# Reading a Nanobody Interface Through Its Mutations

The target is a mobilization protein from the Terrabacteria group of bacteria, or possibly one domain of it. Its binding site lies across helices, where leucine, valine and isoleucine side chains form a nonpolar patch bordered by glutamates, lysines and other polar residues.

Target sequence: MDQGRSQDNKGLENERRINHLVNLVERSTRTERHLEEHSDISSSENIEHAKQVQRERKDQIENLKNIIAYGDNNSKEKHMKNTEKRFLYAEGYLNNNAHRMDNETFKNAKEKQEHRKEQLDSYR

The binder is a nanobody, a single antibody domain whose framework carries the loops CDR1, CDR2 and CDR3.

Starting binder sequence: QLQLVESGGGLVQAGGSMRLSCAASGSANIILSGWHRQAPGKQRELVAAIISEYTSYDDSVKGRFTISRDNTKNTVYLQMNSLKVEDTAVYYCARVVETPVFRRYWGQGTQVTVSS

In silico complex, binder last:
């Protein structure tokens, strides 16, 4: 009995994805610990199988992480939109607060904004 | 490698509030953080988790607990409001690190006791 359409559906889907991610990480941690404890007494075939399982889990975890952060259809476009939000927020902060910043802090913040601008230009 | 220090636990009356903190030390790419709890005689259970801008909560704490983080201090928080006796447990911070494989690290645990 939940309402909310576009945003609430994405929130509910991501809640389920986070729970799935937690389970994958638990399995990844358990298998890695097992490999650390038993690699010298297991057959090379069993070790390679466990490593293959861990590579597949890494891919699944990365995919879930990217879907949560960027959405299913366009991780690059979502990342660009997030970079643009950060750029605009930090630009506004600098405009309002430059008079209160020491020179090194201001220079570092401007360099960070130049990097974000370069990223945004590369997306367009 | 990654060390987690939890703080903020203790005794509180039912209906009260408490904030737990979990500071991480060490250089690591933390991608997922969460809080778990273990009540006496029970298994450790997930309470809340956060990745990127998204959160997940156990149904028993929704609307009462809020997970948040401060990336500049490498710290994650659990704000617990409207506490119930059933919330009494040892609370553990969990952080997931991106290494060649993803791995979860735990804090030492902090006791939260809610008295009626």
């Amino acid at each position: 009995m939940d309402q909310g359409r576009s945003q609430d559906n994405k929130g509910l889907e991501n809640e389920r994805r986070i729970n799935h991610l937690v389970n994958l990480v638990e399995r990844s941690t358990r298998t890695e610990r097992h490999l650390e404890e038993h690699s010298d007494i297991s057959s090379s075939e069993n070790i390679e199988h466990a490593k293959q399982v861990q590579r597949e889990r890494k891919d699944q975890i990365e995919n879930l992480k990217n879907i949560i952060a960027y959405g299913d259809n366009n991780s690059k476009e979502k990342h660009m939109k997030n970079t643009e939000k950060r750029f605009l927020y930090a630009e506004g902060y600098l405009n309002n607060n430059a008079h209160r910043m020491d020179n090194e802090t201001f220079k570092n913040a401007k360099e960070k904004q130049e990097h974000r601008k370069e990223q945004l230009d590369s997306y367009r | 490698q990654l060390q987690l220090v939890e703080s903020g636990g203790g005794l509180v009356q039912a209906g009260g509030s408490m904030r737990l903190s979990c500071a991480a030390s060490g250089s690591a790419n933390i991608i997922l953080s969460g809080w778990h709890r273990q009540a006496p005689g029970k298994q450790r259970e997930l309470v809340a988790a956060i990745i990127s801008e998204y959160t997940s909560y156990d149904d028993s704490v929704k609307g009462r607990f809020t997970i948040s983080r401060d990336n500049t201090k490498n710290t994650v928080y659990l704000q617990m409001n409207s506490l119930k006796v059933e919330d009494t447990a040892v609370y553990y911070c969990a952080r997931v690190v991106e290494t060649p494989v993803f791995r979860r690290y735990w804090g030492q645990g902090t006791q939260v006791t809610v008295s009626s």

Residues are numbered sequentially along each chain, not by an antibody scheme. All structures and binding effects here are computed, and none is measured in a laboratory. Each variant is compared with the parent sequence, meaning the best design so far, and its mutations are carried forward only if it improves on that parent.

## Ser56 to His

Problem: Evaluate the effect of Ser56 to His, in CDR2, on predicted affinity.

Solution: There is no discernible effect. Histidine rests against target Glu15 and Ile18 as serine does, but lacks its hydrogen bond to target Asn19. Elsewhere, binder Tyr54 gains contact with target Ile18, while binder Glu98 loses its salt bridge to target Lys65. Neither lost bond appears essential.

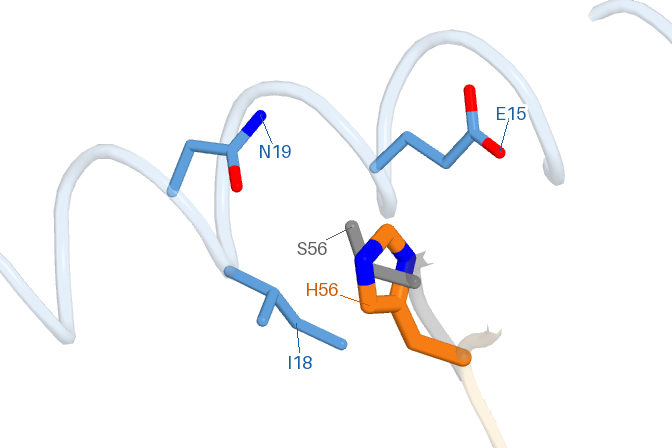
Ser56 to His beside target Glu15, Ile18 and Asn19, with the old side chain gray, the new one orange and target residues blue. These views use one predicted model apiece and draw its polar contacts as dashes; only those that persist from model to model count as bonds in the text.

## Ala49 to Leu and Tyr54 to Leu

Problem: With Ala49 to Leu and Tyr54 to Leu, both in CDR2, does the binder become less sticky?

Solution: Yes, it is predicted to be far less sticky. In the parent sequence, Ala49 grazes target Ile18, and Tyr54 lies against target Asn14 and Ile68. The variant cannot be placed reliably on the target. Crowding at 49, loss of the ring at 54, or both could be responsible.

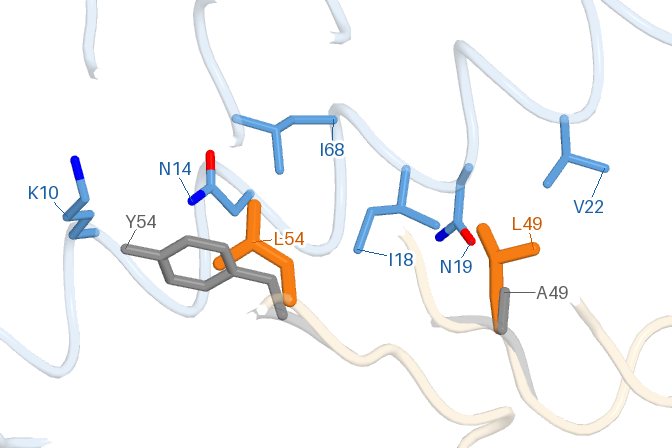
Ala49 to Leu and Tyr54 to Leu, overlaid on the parent's pose near target Asn14, Ile18 and Ile68.

## Glu98 to His

Problem: Rate Glu98 to His, in CDR3: helps, hurts, or neutral?

Solution: It hurts predicted binding badly. Glu98 pairs with target Lys65, although it also sits near the like charge of target Glu62. Histidine removes the negative charge, and no dependable complex emerges. Any relief from repulsion seems to be outweighed.

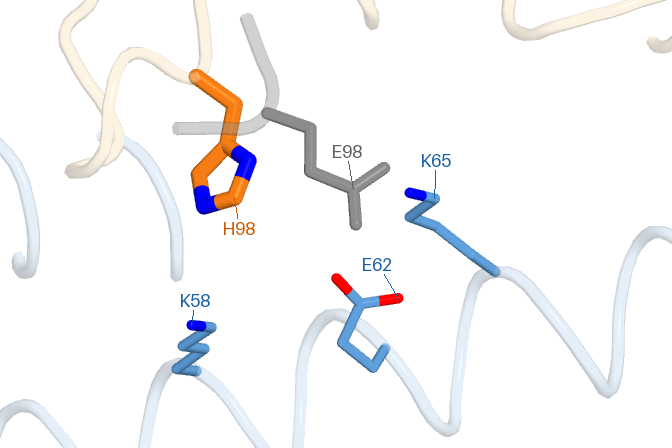
Glu98 to His, with target Lys58, Glu62 and Lys65.

## Leu32 to Tyr

Problem: Does Leu32 to Tyr, in CDR1, leave affinity intact?

Solution: No, computed affinity drops sharply. Leu32 meets target Leu21 and Val22, a natural match of nonpolar side chains. With tyrosine, the binder's placement becomes uncertain, perhaps because the longer ring and its hydroxyl do not fit against this patch.

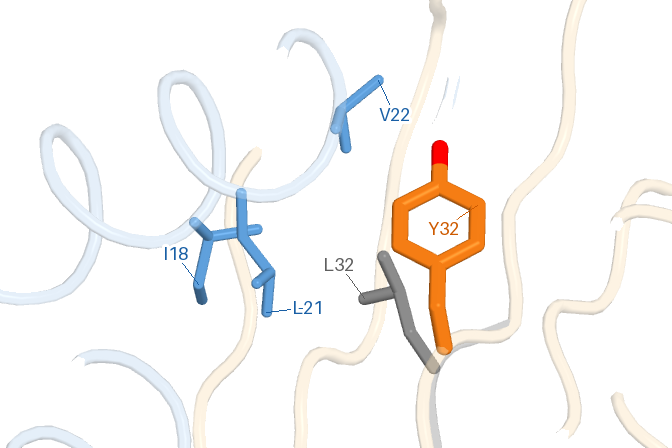
Leu32 to Tyr, overlaid on the parent's pose near target Ile18, Leu21 and Val22.

## Glu98 to Ser

Problem: Evaluate how Glu98 to Ser affects affinity.

Solution: Predicted affinity decreases greatly. Serine is too short and uncharged to reproduce the salt bridge to target Lys65, and the complex is poorly defined. Yet the Ser56 to His variant loses that bridge harmlessly, so the contacts do not fully explain the loss. Glutamate may also support the loop's shape.

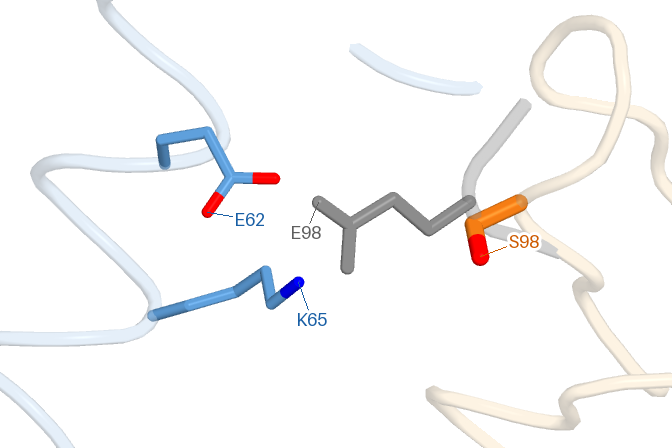
Glu98 to Ser, with target Glu62 and Lys65.

## Ala49 to Asp

Problem: Can you tell whether Ala49 to Asp makes the binder less sticky?

Solution: Yes, it is expected to be much less sticky. Alanine only brushes target Ile18, but aspartate leaves no convincing binding arrangement. A charge is costly to bury beside nonpolar groups, and this position may also have little room for anything larger than alanine.

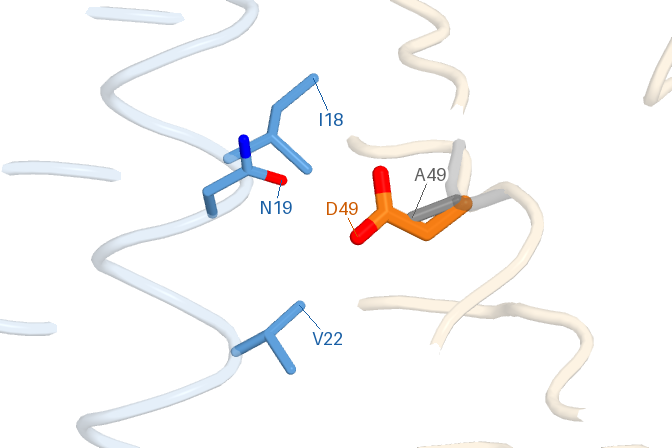
Ala49 to Asp, overlaid on the parent's pose near target Ile18, Asn19 and Val22.

## Val96 to Ile

Problem: Does Val96 to Ile, in CDR3, help, hurt, or make no difference?

Solution: It is neutral for predicted binding. Both branched side chains touch target Val25, so the extra carbon finds no new partner. Binder Leu32 and Ser56 lose some contacts, at no apparent net cost.

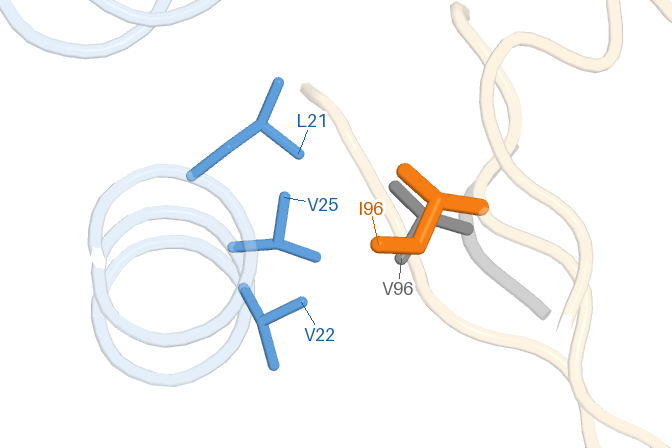
Val96 to Ile, with target Leu21, Val22 and Val25.

## Glu98 to Ser and Phe102 to Tyr

Problem: Do Glu98 to Ser and Phe102 to Tyr, together in CDR3, leave affinity intact?

Solution: No, modelled affinity drops. The parent's Phe102 nestles against target Lys58, Ile61 and Glu62, with a backbone hydrogen bond to target Ser28. The variant's contacts are too uncertain to read. Still, the loss is milder than with Glu98 to Ser alone, suggesting that tyrosine partly compensates.

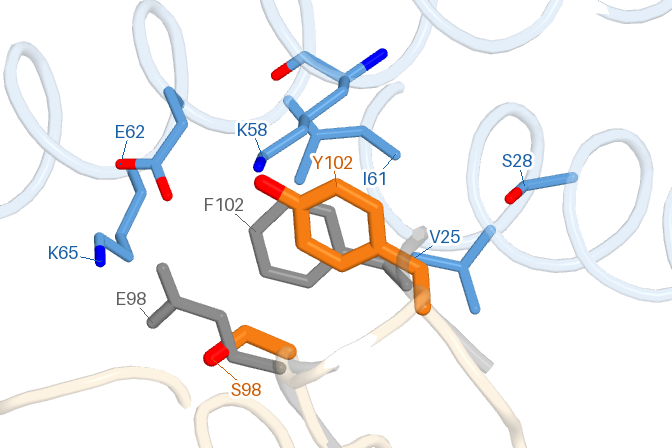
Glu98 to Ser and Phe102 to Tyr, overlaid on the parent's pose near target Lys58, Ile61, Glu62 and Lys65.

## Glu98 to Lys and Phe102 to Tyr

Problem: Evaluate the combined effect of Glu98 to Lys and Phe102 to Tyr.

Solution: Predicted affinity decreases. Lysine might attract target Glu62, but it would also repel target Lys65, and no trustworthy structure shows which prevails. Since every replacement of Glu98 accompanies a loss, that mutation is the likelier cause.

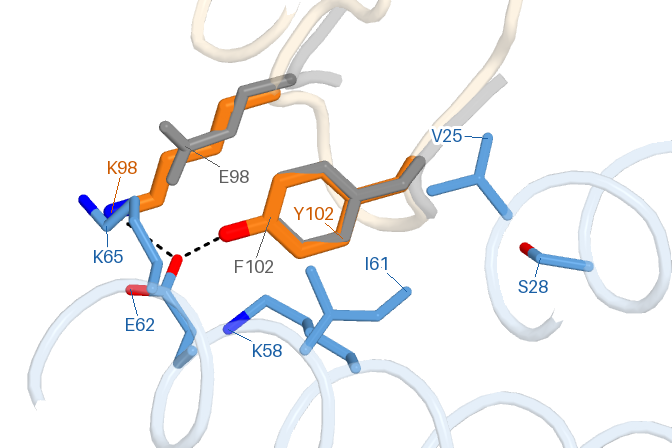
Glu98 to Lys and Phe102 to Tyr, with target Lys58, Ile61, Glu62 and Lys65.

## Arg104 to Asn

Problem: With Arg104 to Asn, in CDR3, does the binder become less sticky?

Solution: No, it is predicted to become stickier, and Asn104 enters the parent sequence. Arginine lies against target Glu26 and forms a salt bridge with it. Asparagine gives up both interactions and keeps the backbone hydrogen bond to target Thr29. These contacts do not explain the gain, though confining a long, charged side chain may cost more than its bridge returns.

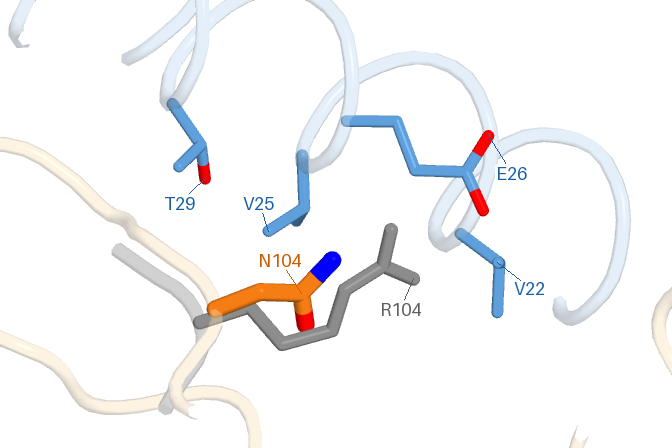
Arg104 to Asn, with target Val22, Val25, Glu26 and Thr29.

## Thr55 to Asn and Tyr57 to Arg

Problem: Rate Thr55 to Asn with Tyr57 to Arg, both in CDR2: helps, hurts, or neutral?

Solution: The pair hurts computed binding. Thr55 skims target Ile18, and Tyr57 makes a backbone hydrogen bond to target Glu15. Neither replacement holds a lasting contact. The binder shifts, drawing its Leu32 and Leu46 off target Val22 and its Ile51 off target Ile18. Either mutation could be the cause.

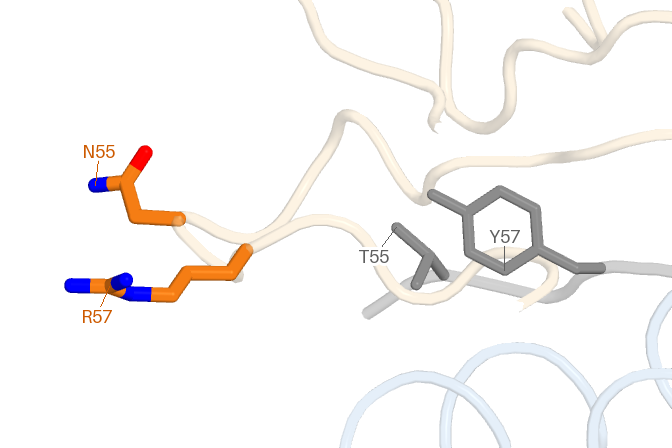
Thr55 to Asn and Tyr57 to Arg, with the parent overlaid on the variant's pose.

## Phe102 to Leu

Problem: Does affinity survive Phe102 to Leu intact?

Solution: No, predicted affinity falls steeply, and the binder has no well-defined position. Leucine is nonpolar too, but probably cannot cover target Ile61 and the carbon stems of target Lys58 and Glu62 as a broad ring does.

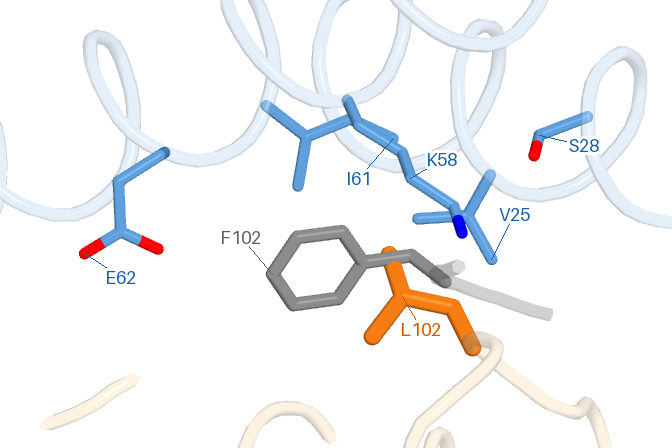
Phe102 to Leu, with target Val25, Ser28, Lys58, Ile61 and Glu62.

## Ile51 to Phe

Problem: Evaluate the effect of Ile51 to Phe, in CDR2.

Solution: Modelled affinity shows no discernible change. In the current parent sequence, Ile51 touches target Ile18, whereas phenylalanine also reaches target Leu21, Lys65 and Ile68. The wider contact brings no advantage, possibly because accommodating the ring has its own cost.

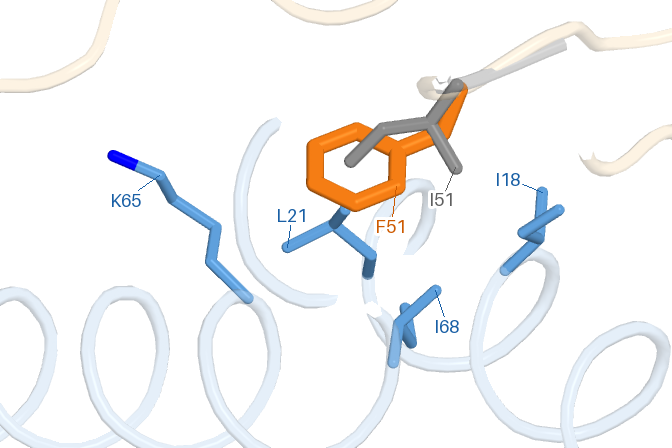
Ile51 to Phe, with target Ile18, Leu21, Lys65 and Ile68.

## Ser56 to His and Phe102 to Tyr

Problem: With Ser56 to His and Phe102 to Tyr, does the binder become less sticky?

Solution: No, it is expected to be stickier, and both mutations join the parent sequence. Tyr102 keeps phenylalanine's contacts, adds target Val25 and forms a hydrogen bond to target Glu62. His56 again lies against target Glu15 and Ile18 without the bond to Asn19. Nearby, binder Tyr54 gains a hydrogen bond to target Asn14.

Tyrosine is the likelier contributor, since its ring and hydroxyl suit a partly polar surface and His56 alone is neutral in the starting binder. Neither mutation is tested separately on this parent, however.

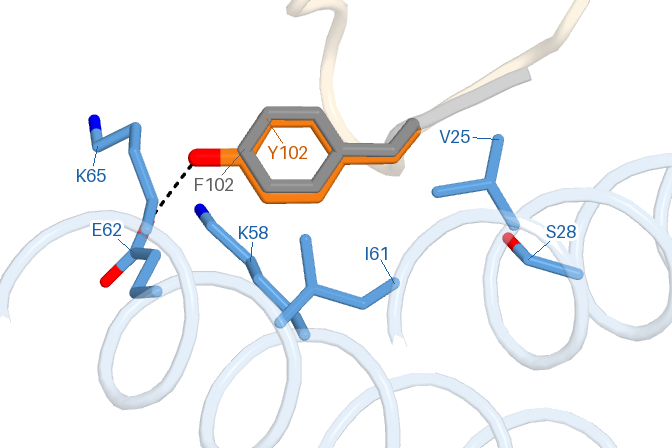
Phe102 to Tyr, with target Val25, Ser28, Lys58, Ile61 and Glu62.

## Tyr54 to Thr

Problem: Rate Tyr54 to Thr: helps, hurts, or neutral?

Solution: It hurts predicted binding. Tyrosine spans target Asn14 and Ile68, making a hydrogen bond to the former. Threonine keeps only a glancing contact with Ile68. It has a hydroxyl too, but apparently lacks the reach.

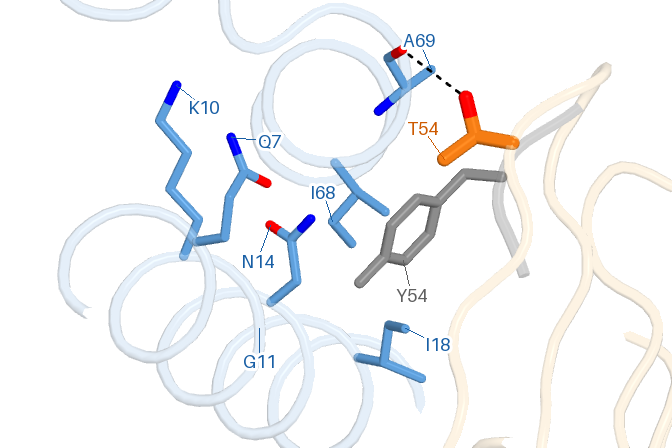
Tyr54 to Thr, with target Asn14, Ile18, Ile68 and their neighbours.

## Tyr54 to Gly

Problem: Does Tyr54 to Gly leave affinity intact?

Solution: No, computed affinity drops. Glycine has no side chain to offer target Asn14 or Ile68, and both contacts disappear. Its flexibility may also loosen the loop.

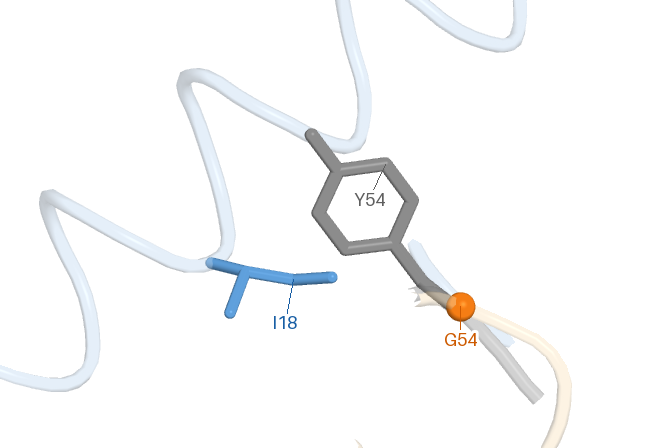
Tyr54 to Gly near target Ile18, with the parent overlaid on the variant's pose.

## Tyr54 to Phe

Problem: Evaluate what Tyr54 to Phe does to affinity.

Solution: Predicted affinity decreases greatly, and no reliable complex is found. Only the hydroxyl is removed, which points to the hydrogen bond with target Asn14. But threonine and glycine lose that bond too and suffer less. A wholly nonpolar ring may suit this polar edge poorly, though the size of the loss remains unexplained.

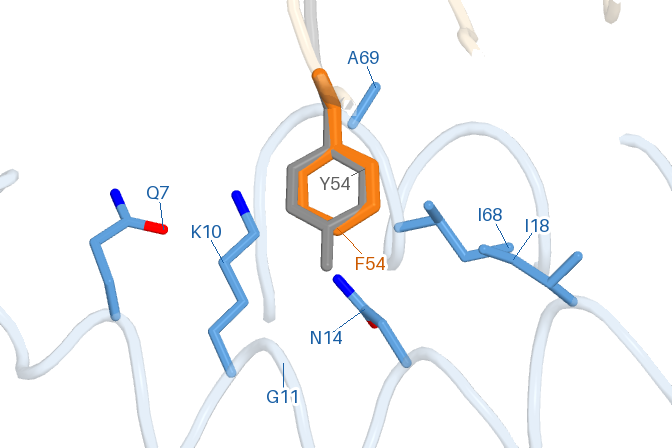
Tyr54 to Phe, overlaid on the parent's pose near target Asn14, Ile18 and Ile68.

## Asn104 to Met

Problem: With Asn104 to Met, does the binder become less sticky?

Solution: No, it is predicted to become stickier, and Met104 is kept. In the current parent sequence, Asn104 touches target Val25 and makes the backbone hydrogen bond to target Thr29. Methionine preserves both and extends to target Val22 and Glu26, while binder Trp106 also settles against that glutamate. A flexible, uncharged chain plausibly covers the valines without the cost of burying arginine's charge.

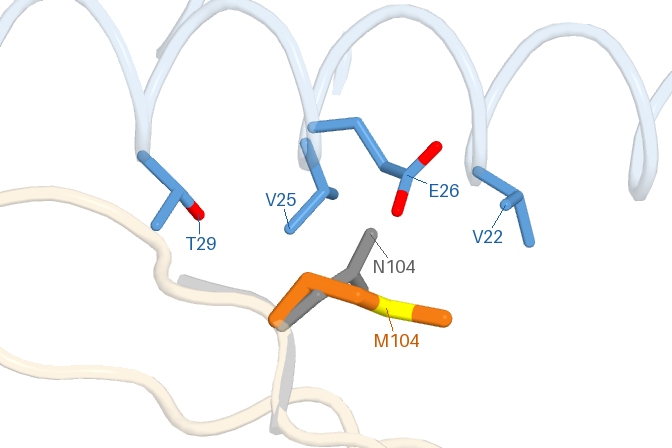
Asn104 to Met near target Val22, Val25, Glu26 and Thr29, with the parent overlaid on the variant's pose.

## Ser56 to His, Phe102 to Tyr and Arg104 to Met together

The best design in the series carries these three mutations. Its predicted binding is far better than that of the starting binder, and its interface is modelled with moderate confidence.

Final binder sequence: QLQLVESGGGLVQAGGSMRLSCAASGSANIILSGWHRQAPGKQRELVAAIISEYTHYDDSVKGRFTISRDNTKNTVYLQMNSLKVEDTAVYYCARVVETPVYRMYWGQGTQVTVSS

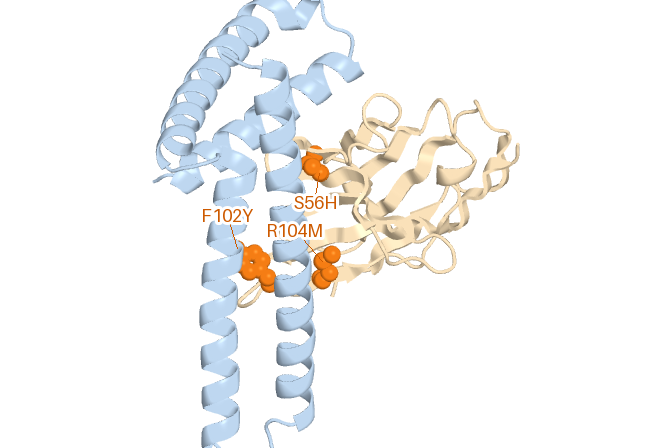
The whole complex, with the target pale blue, the binder pale orange, and the binder's His56, Tyr102 and Met104 as orange spheres.

## What this target wants from a binder

In the binder's CDR3, the predictions favor an aromatic ring at 102, probably best as tyrosine, against target Val25, Lys58, Ile61 and Glu62. At 104 they favor an uncharged side chain, especially methionine, which reaches target Val22 and Val25. Glutamate is preferred at 98, although its salt bridge is absent from the final model. Binder Arg103 pairs with target Glu36 in both the starting and final complexes, but its importance is untested.

In CDR2, they favor tyrosine at 54, with both ring and hydroxyl, between target Asn14 and Ile68. Histidine fits at 56, against target Glu15 and Ile18. Binder positions 51 and 96 accept somewhat larger nonpolar residues without benefit.

The predictions argue against tyrosine at binder position 32, aspartate at 49, leucine at 102, and the paired mutations at 55 and 57. Overall, they favor covering the nonpolar patch with side chains that fit and meeting its rim with well-placed polar groups. An extra contact or a salt bridge does not by itself ensure better predicted binding.